Designing an antibody Fv against Meso_3270

The target is the UPF0434 protein Meso_3270 from Chelativorans sp.: MTDGRRIERTSIDPKLLELLACPVTKGPLKWDPAKNELISAKAGLAYPVRDGVPVMLPGEARPLEPDKPRR

The starting Fv, with its heavy chain (HC) and light chain (LC) each numbered sequentially, is: VH: QVQLVQSGAEVKKPGSSVKVSCKASGGSSNGPANSWVRQAPGQGLEYLGYILRTFGFPNYNEKFKGRVTITADKSTSTAYMELSSLRSEDTAVYYCAREDDDDDSYGSQFGVWGQGTMVTVSS VL: DVVMTQSPLSLPVTLGQPASISCRSSQSFLNLFGSYFINWFQQRPGQSPRRLIYKVSNRDSGVPDRFSGSGSGTDFTLKISRVEAEDVGVYYCMQFFQSPLTFGQGTKLEIK

Predicted complex (target, then binder):
């Protein structure tokens, strides 16, 4: 039984993801396969991946909401 | 420092295509993008698109989508822009540009410019 | 598309006097980490464009300190404190906040 989550969603090669940096902070990005986004925690931005193509412009990014307490 | 050298001037007939090359020498080849801009005689600057060089992901100005193809060859440090179905209003100097070596973000694009390639479309 | 509107389009200036060029965007940009994604370029007659200012106010390497940039929101300004003969050319602002990247119409600076 094939899960297919990572491969079927974005077609992003994980090695390519390691080469991308946030255009605002130059920091690392974390892939969120559920939302099809690249998360810059430092910038508070989520960059969209549209049709397998990362969109690395700050005006195209979704602002992140503050973390909720886990309590 | 990075230098960008473009292919030579071209004279084309309407309806044909042109492919302009842009070769980087010196500096790092790891920068994120090559961008293309044109300037018709006596006019301002008009953005065509870019490619994320390492990834091969092009992004086009919608005005040119369907006529423009931007590609990159990592092994030769060369980016290409091809414009098809040429019309007289496509007569312009075509420039490539990319980030400077010290530009680590996409927000510092257009730090280095090629010398320009004149494309003349006439019958 | 974000429209960048420059003013004036033609700017005759007496040598040694200040010059000021305005660039206004059709939509307000977000301030991200104290920065806006606006660059300024100079194109001398017969030459390729050259970046002068990046992210509103940062001078590029080799750019004289008589050039300065400022602005926020929708309104951005390039200033030359004392115009020199070598400053003749066309000046462009550009937004790189969102796609497509767009330039202002250009401001032609001339010595009168």

All structures here are computed, and every effect on binding is an estimate from those models that no experiment has tested.

Step 1 changes LC Ser35 to Asn and LC Ser99 to Ala. Ser35 has no stable contact with the target, while Ser99 hydrogen bonds through its backbone to target Glu60. The design ranks slightly better than the start and becomes the current lead. Ala99 keeps the bond, which needs no serine hydroxyl, and Asn35 grazes target Val24. HC Leu52 and Phe57 also pick up target Val53 and Gly52, respectively. This extra packing may explain the small gain, though neither mutation can be credited alone.

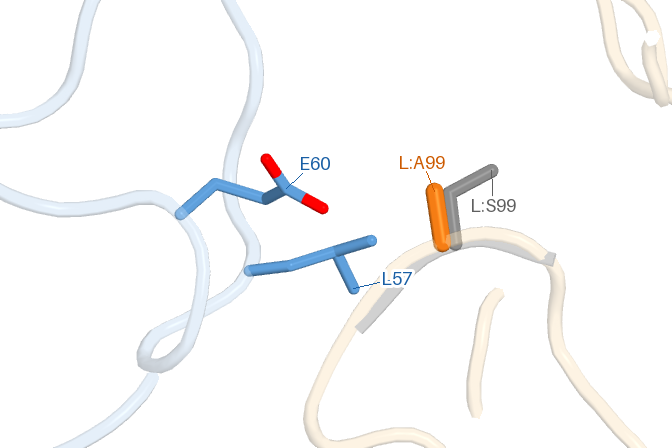
LC Ser99 to Ala near target Leu57 and Glu60, with the old side chain in gray, the new one in orange and target residues in blue. Dashes in these pictures mark polar contacts in a single prediction; a bond that most other predictions lack is treated as absent in the text.

Step 2 changes HC Tyr106 to Phe in CDR-H3. The tyrosine lies against target Leu20, Ala21, Pro23 and Met56 and hydrogen bonds to the Ala21 backbone. Predicted affinity is lower, so the lead stays. Phe keeps only Pro23 and Met56, and contacts in CDR-H2 shift as well. In this lead, the hydroxyl probably helps hold the ring against Leu20 and Ala21.

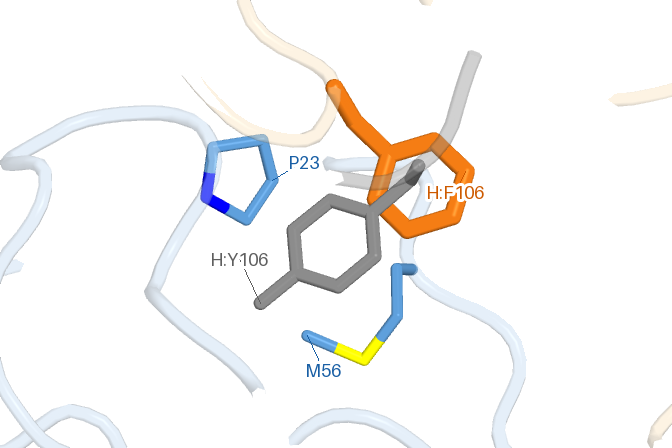
HC Tyr106 to Phe beside target Pro23 and Met56, with the old binder overlaid on the new pose.

Step 3 pairs HC Tyr106 to Phe with LC Phe33 to Lys. Tyr106 has the contacts just described, and Phe33, in CDR-L1, touches target Val24, Thr25, Lys42 and Ala43. The pair is predicted to be damaging and is dropped. The model cannot place the binder reliably, so there are no new contacts to read. Since the HC mutation is unfavorable by itself, we learn little about the lysine.

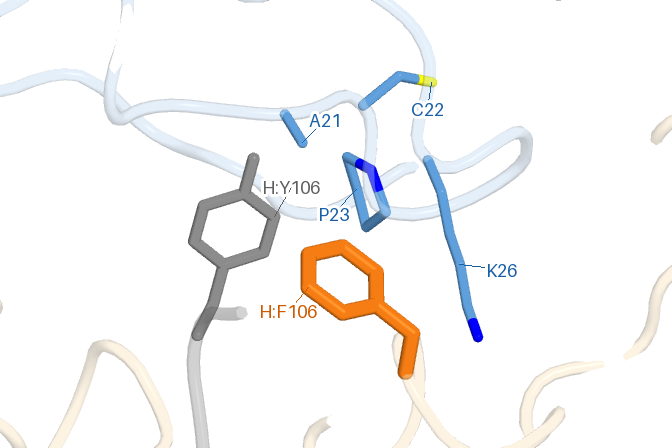
HC Tyr106 to Phe with target Ala21, Cys22, Pro23 and Lys26, the old binder overlaid on the new pose.

Step 4 changes HC Phe55 to Trp in CDR-H2, where the phenyl ring sits among target Ile12, Leu16, Leu20 and Pro54. The variant is predicted to bind more weakly and is not kept. Its pose is uncertain. One plausible reading is that the larger indole fits this hydrophobic patch poorly.

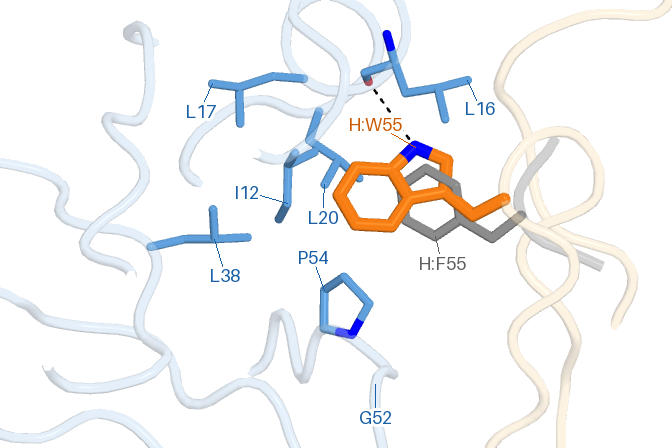
HC Phe55 to Trp among target Ile12, Leu16, Leu20 and Pro54.

Step 5 makes four LC mutations: Phe33 to Lys, Val56 to Ala, Phe96 to Asn and Gln98 to Lys. Phe33 touches target Val24, Thr25, Lys42 and Ala43, and Val56 has no lasting contact. In CDR-L3, Phe96 grazes target Leu57 and Pro58, and Gln98 rests on target Gly59. Predicted affinity is higher, and all four enter the current lead. Lys33 keeps the old partners except Lys42, presumably packing with the hydrocarbon part of its side chain. Contacts at the other three positions are unchanged, and HC Tyr106 loses its hydrogen bond to target Ala21. The contacts do not explain the gain.

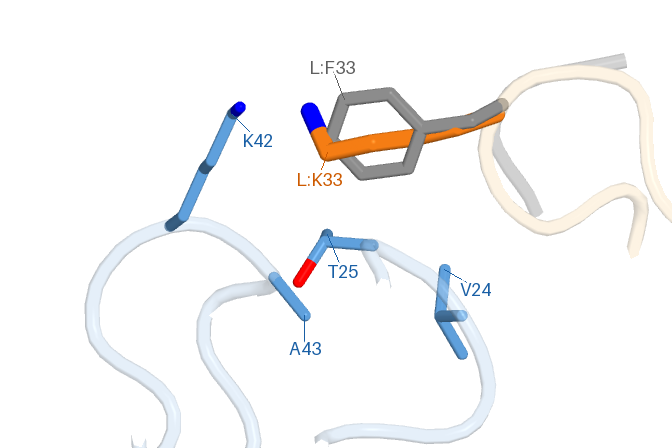
LC Phe33 to Lys beside target Val24, Thr25, Lys42 and Ala43.

Step 6 changes LC Leu32 to Asn and LC Phe37 to Tyr. Both CDR-L1 residues press against target Val24 and Pro58, and Phe37 also reaches target Pro23. The design ranks far worse and is discarded. No dependable pose emerges. Both mutations bring polar groups to a nonpolar surface, where they may shed water without finding hydrogen bond partners.

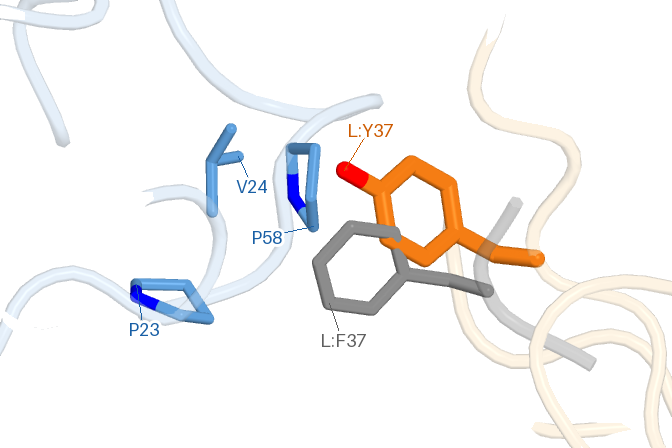
LC Phe37 to Tyr beside target Pro23, Val24 and Pro58.

Step 7 changes LC Leu32 to Ile and LC Phe97 to Val. Leu32 touches target Val24 and Pro58, while Phe97 covers target Pro58 and Gly59 and forms a backbone-to-backbone hydrogen bond with Gly59. Predicted affinity is far lower, and the lead is unchanged. The modeled complex is too uncertain to interpret. Losing the ring over Pro58 is a reasonable suspect, because aromatic rings pack well on proline, but the isoleucine may contribute.

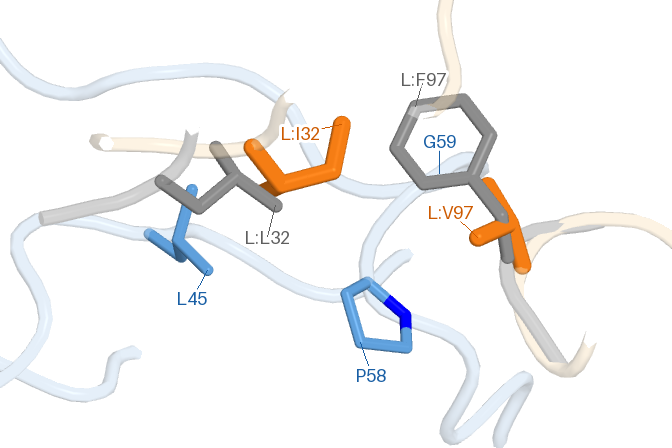
LC Phe97 to Val and LC Leu32 to Ile with target Leu45, Pro58 and Gly59, the old binder overlaid on the new pose.

Step 8 changes only LC Phe37 to Val, replacing the ring that meets target Pro23, Val24 and Pro58. This variant is predicted to bind far more weakly and is set aside. Although it has no reliable pose, the single mutation isolates the position. Hydrophobicity alone appears insufficient here, and valine is probably too short to span the surface that phenylalanine covers.

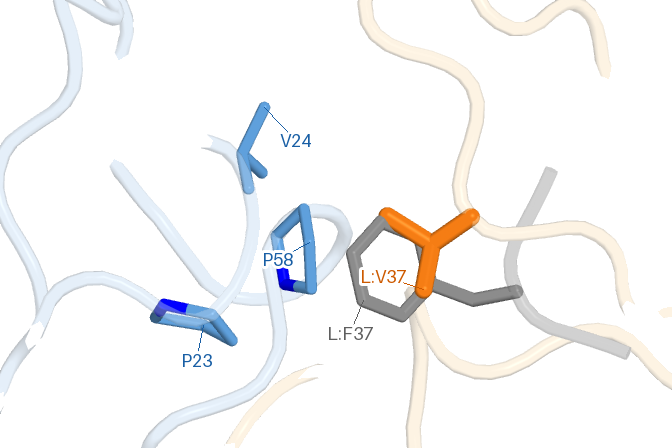
LC Phe37 to Val beside target Pro23, Val24 and Pro58.

Step 9 changes HC Asp104 to Leu in CDR-H3, where the aspartate lies against target Lys26. The mutation is predicted to be advantageous and joins the current lead. Leu104 makes only light contact with target Leu19 and Ala21. With so little new packing, the benefit may come from removing a charge beside a hydrophobic surface. An acid next to a lysine is not automatically the best choice.

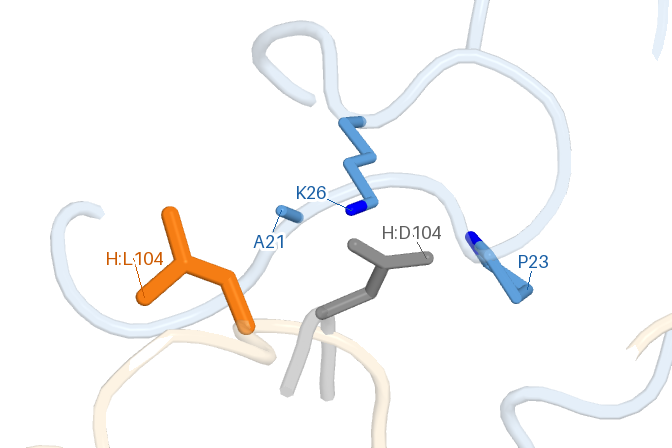
HC Asp104 to Leu near target Ala21, Pro23 and Lys26.

Step 10 combines HC Thr54 to Ile with HC Tyr106 to Phe. Thr54 touches target Leu16 and Leu19, and Tyr106 now touches target Leu20 and Met56. The pair ranks slightly better and is carried forward. Ile54 rests on target Leu19, and Phe106 on target Met56 and Leu57. Compare step 2: the tyrosine's hydrogen bond has since disappeared, so removing the hydroxyl may now cost little. Isoleucine may also suit the leucine-rich target helix, but the two effects cannot be separated.

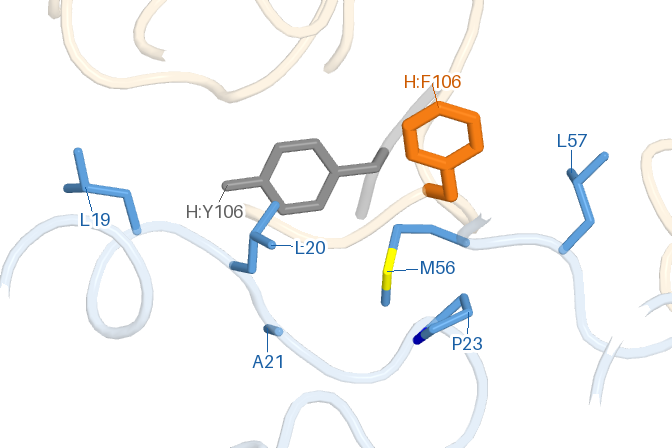
HC Tyr106 to Phe among target Leu20, Ala21, Pro23, Met56 and Leu57.

Step 11 changes LC Asn31 to Asp, at a CDR-L1 position with no persistent target contact. The mutation is predicted to be tolerated, with about the same rank, and is not adopted. Asp31 also stays clear of the target, which probably explains why its charge matters little. Some contacts come and go elsewhere without a net effect.

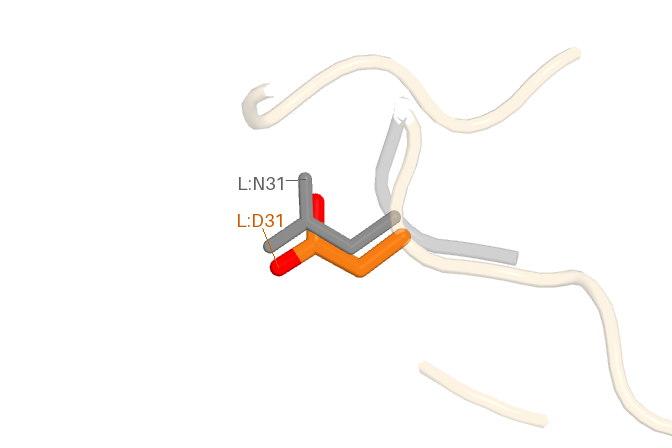
LC Asn31 to Asp, with no target residue near enough to draw.

Step 12 changes HC Asp103 to Tyr and LC Lys55 to Glu. Asp103 brushes target Lys26, and Lys55, in CDR-L2, hydrogen bonds to the backbone of target Pro23. Predicted affinity is slightly lower, so the lead stands. Target Lys26 gains packing and a hydrogen bond from Tyr103 and a salt bridge from Glu55. However, the Pro23 bond is gone, HC Phe106 leaves target Leu57, and LC Lys33 leaves target Thr25. New polar contacts often barely repay the cost of displacing water, which may be the case here.

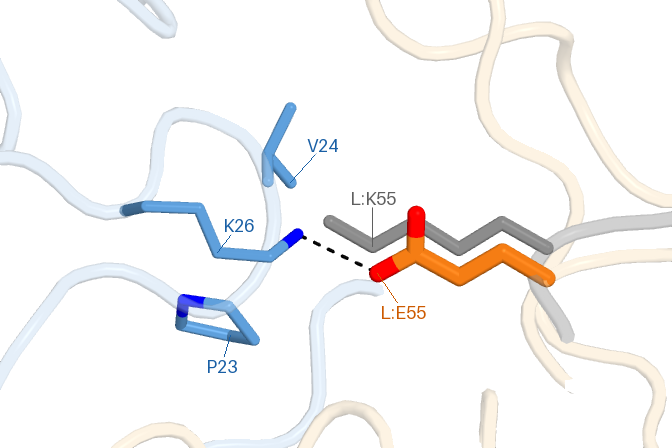
LC Lys55 to Glu near target Pro23, Val24 and Lys26.

Step 13 changes HC Pro58 to Ala and LC Phe37 to Trp. The proline grazes target Val53, and Phe37 covers target Pro23, Val24 and Pro58. The design ranks worse and is dropped. Ala58 still grazes Val53, while Trp37 loses Pro23. CDR-H2 gives up some hydrophobic contacts as HC Gly56 forms backbone bonds with target Gly4 and Arg5. Either the bulkier ring or a loop loosened by losing proline could be disturbing the fit.

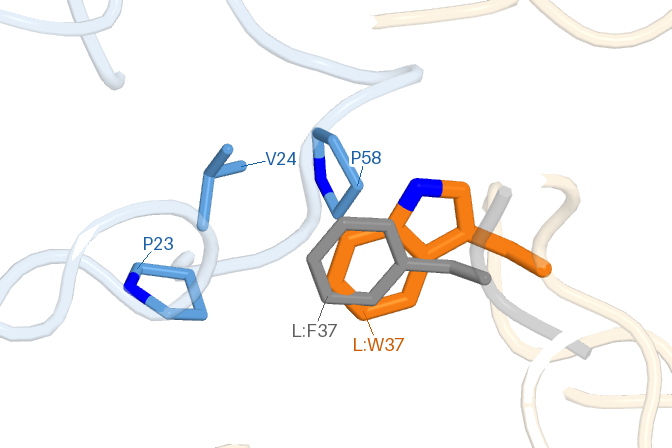
LC Phe37 to Trp beside target Pro23, Val24 and Pro58.

Step 14 makes four HC mutations in CDR-H2: Leu52 to Trp, Ile54 to Phe, Phe55 to Val and Phe57 to Asn. In the lead, Leu52 touches target Pro54, Ile54 touches target Leu19, Phe55 meets target Leu16 and Leu20, and Phe57 meets target Val53. The variant probably ranks worse and is not kept. Trp52 and Phe54 now take the target leucines, Val55 moves to target Val53 and Pro54, and Asn57 bonds to the backbone of target Asp51. Further contacts appear at the target's N terminus, but that segment may be flexible and contribute little.

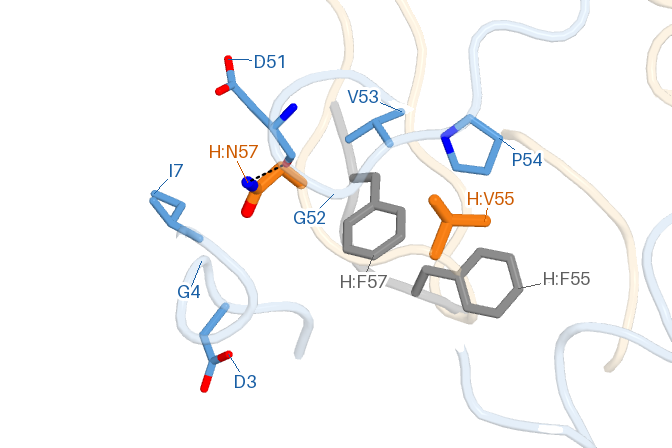
HC Phe55 to Val and HC Phe57 to Asn with target Ile7, Asp51, Val53 and Pro54, the old binder overlaid on the new pose.

Step 15 changes HC Phe57 to Thr and HC Leu104 to Pro. The old residues lie against target Val53 and Leu19, respectively. Predicted affinity is about the same, and the lead is retained. Thr57 still meets Val53, while Pro104 only brushes Leu19. Other contacts are traded, including a new one between HC Asn30 and target Leu19. The result suggests that HC position 57 can manage without a ring.

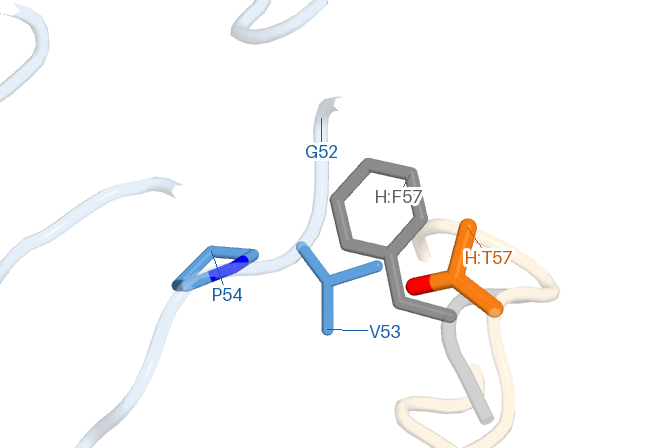
HC Phe57 to Thr beside target Gly52, Val53 and Pro54.

Step 16 combines HC Tyr50 to Val with LC Phe37 to Ile, LC Lys98 to Asn and LC Leu101 to Trp. Tyr50 lightly touches target Pro54 and Val55, and Phe37 covers target Pro23, Val24 and Pro58. Lys98 rests on target Gly59, and Leu101 on target Leu57. The set is predicted to be severely damaging and is rejected. The binder's placement is unresolved. Given step 8, losing the Phe37 ring is a likely contributor, though the other mutations may add to the cost.

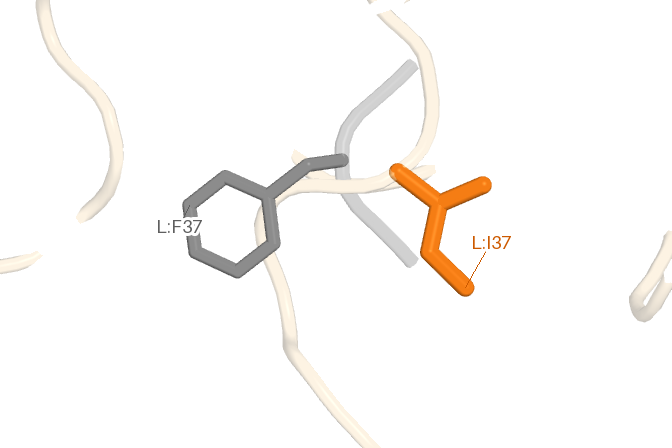
LC Phe37 to Ile, with the old binder overlaid on the new pose and no target residue near enough to draw.

Step 17 changes HC Leu104 to Pro alone, replacing a side chain that touches target Leu19. The variant ranks about level with the current lead, which stays. Pro104 meets target Leu19, Leu20 and Ala21 and forms a backbone hydrogen bond with Ala21, yet these added contacts bring no predicted gain. The similar showing of leucine and proline fits the idea that being nonpolar matters more here than exact shape.

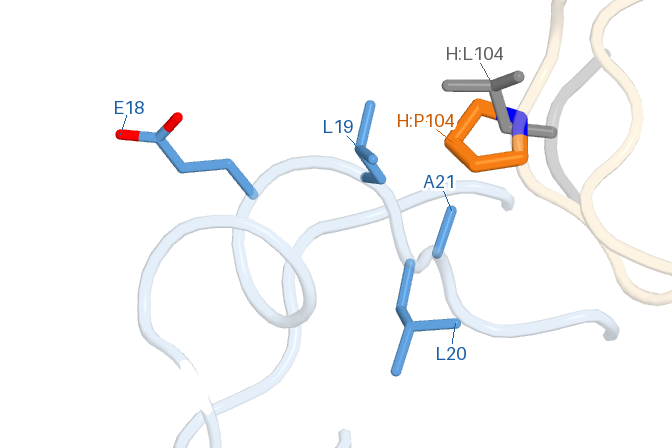
HC Leu104 to Pro beside target Glu18, Leu19, Leu20 and Ala21.

Step 18 combines HC Leu104 to Pro with LC Leu32 to Ile, LC Lys33 to Leu and LC Phe37 to Trp. Leu104 touches target Leu19. The three LC residues all meet target Val24, with Leu32 also on target Pro58, Lys33 on target Thr25, and Phe37 on target Pro23 and Pro58. The design is predicted to bind more weakly and is not kept. Trp37 retains its partners and Ile32 adds target Leu45, but Leu33 loses Thr25, Pro104 has no stable contact, and LC Lys55 loses its bond to target Pro23. As in step 13, tryptophan may be too bulky, although it is never tested alone.

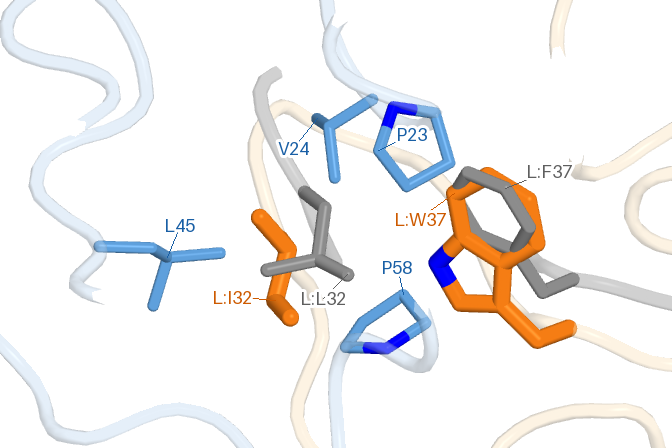
LC Phe37 to Trp and LC Leu32 to Ile with target Pro23, Val24, Leu45 and Pro58.

The best design overall is the lead from step 10. Its HC carries Thr54 to Ile, Asp104 to Leu and Tyr106 to Phe. Its LC carries Phe33 to Lys, Ser35 to Asn, Val56 to Ala, Phe96 to Asn, Gln98 to Lys and Ser99 to Ala. It ranks far better than the start, and its interface is predicted with moderate confidence.

Its sequence is: VH: QVQLVQSGAEVKKPGSSVKVSCKASGGSSNGPANSWVRQAPGQGLEYLGYILRIFGFPNYNEKFKGRVTITADKSTSTAYMELSSLRSEDTAVYYCAREDDDDLSFGSQFGVWGQGTMVTVSS VL: DVVMTQSPLSLPVTLGQPASISCRSSQSFLNLKGNYFINWFQQRPGQSPRRLIYKASNRDSGVPDRFSGSGSGTDFTLKISRVEAEDVGVYYCMQNFKAPLTFGQGTKLEIK

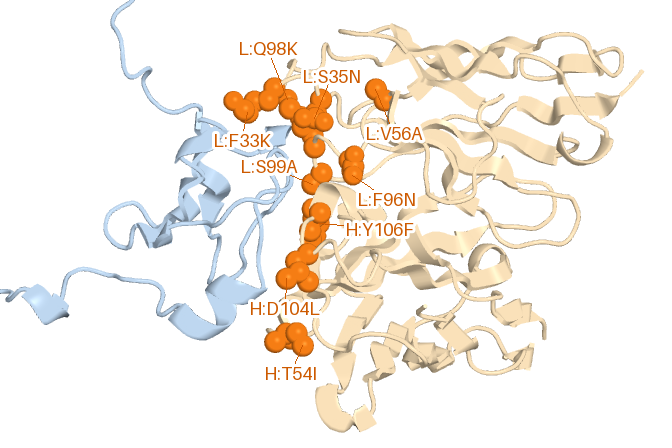
The final complex, with the target in pale blue, the binder in pale orange and side chains that differ from the start as orange spheres.

Against this target, the predictions favor well-fitted nonpolar side chains on two surfaces. The LC covers the one formed by target Pro23, Val24, Leu57, Pro58 and Gly59. The clearest preference is for Phe at LC position 37: valine alone is predicted to be very damaging, and every combination containing Tyr, Ile or Trp there ranks worse. LC Leu32, Phe97 and Leu101 also seem worth keeping, though the evidence comes only from combined mutations. LC Lys55 bonds to the target backbone, and LC positions 97 and 99 bond through their own backbones. LC position 33 accepts lysine in the company of the other step 5 mutations.

The HC covers target Leu16, Leu19 and Leu20 along with Val53, Pro54 and Met56. Here the best design uses HC Leu52, Ile54 and Phe55, and the predictions favor Phe over Trp at position 55 and Leu or Pro over Asp at 104. HC position 106 is aromatic throughout, with the tyrosine hydroxyl apparently useful when it reaches the target backbone, while HC position 57 seems to tolerate Thr. The predictions argue against shrinking or enlarging the central rings, placing polar groups at LC positions 32 and 37 together, or assuming that extra contacts with target Lys26 or the N terminus will make a better design.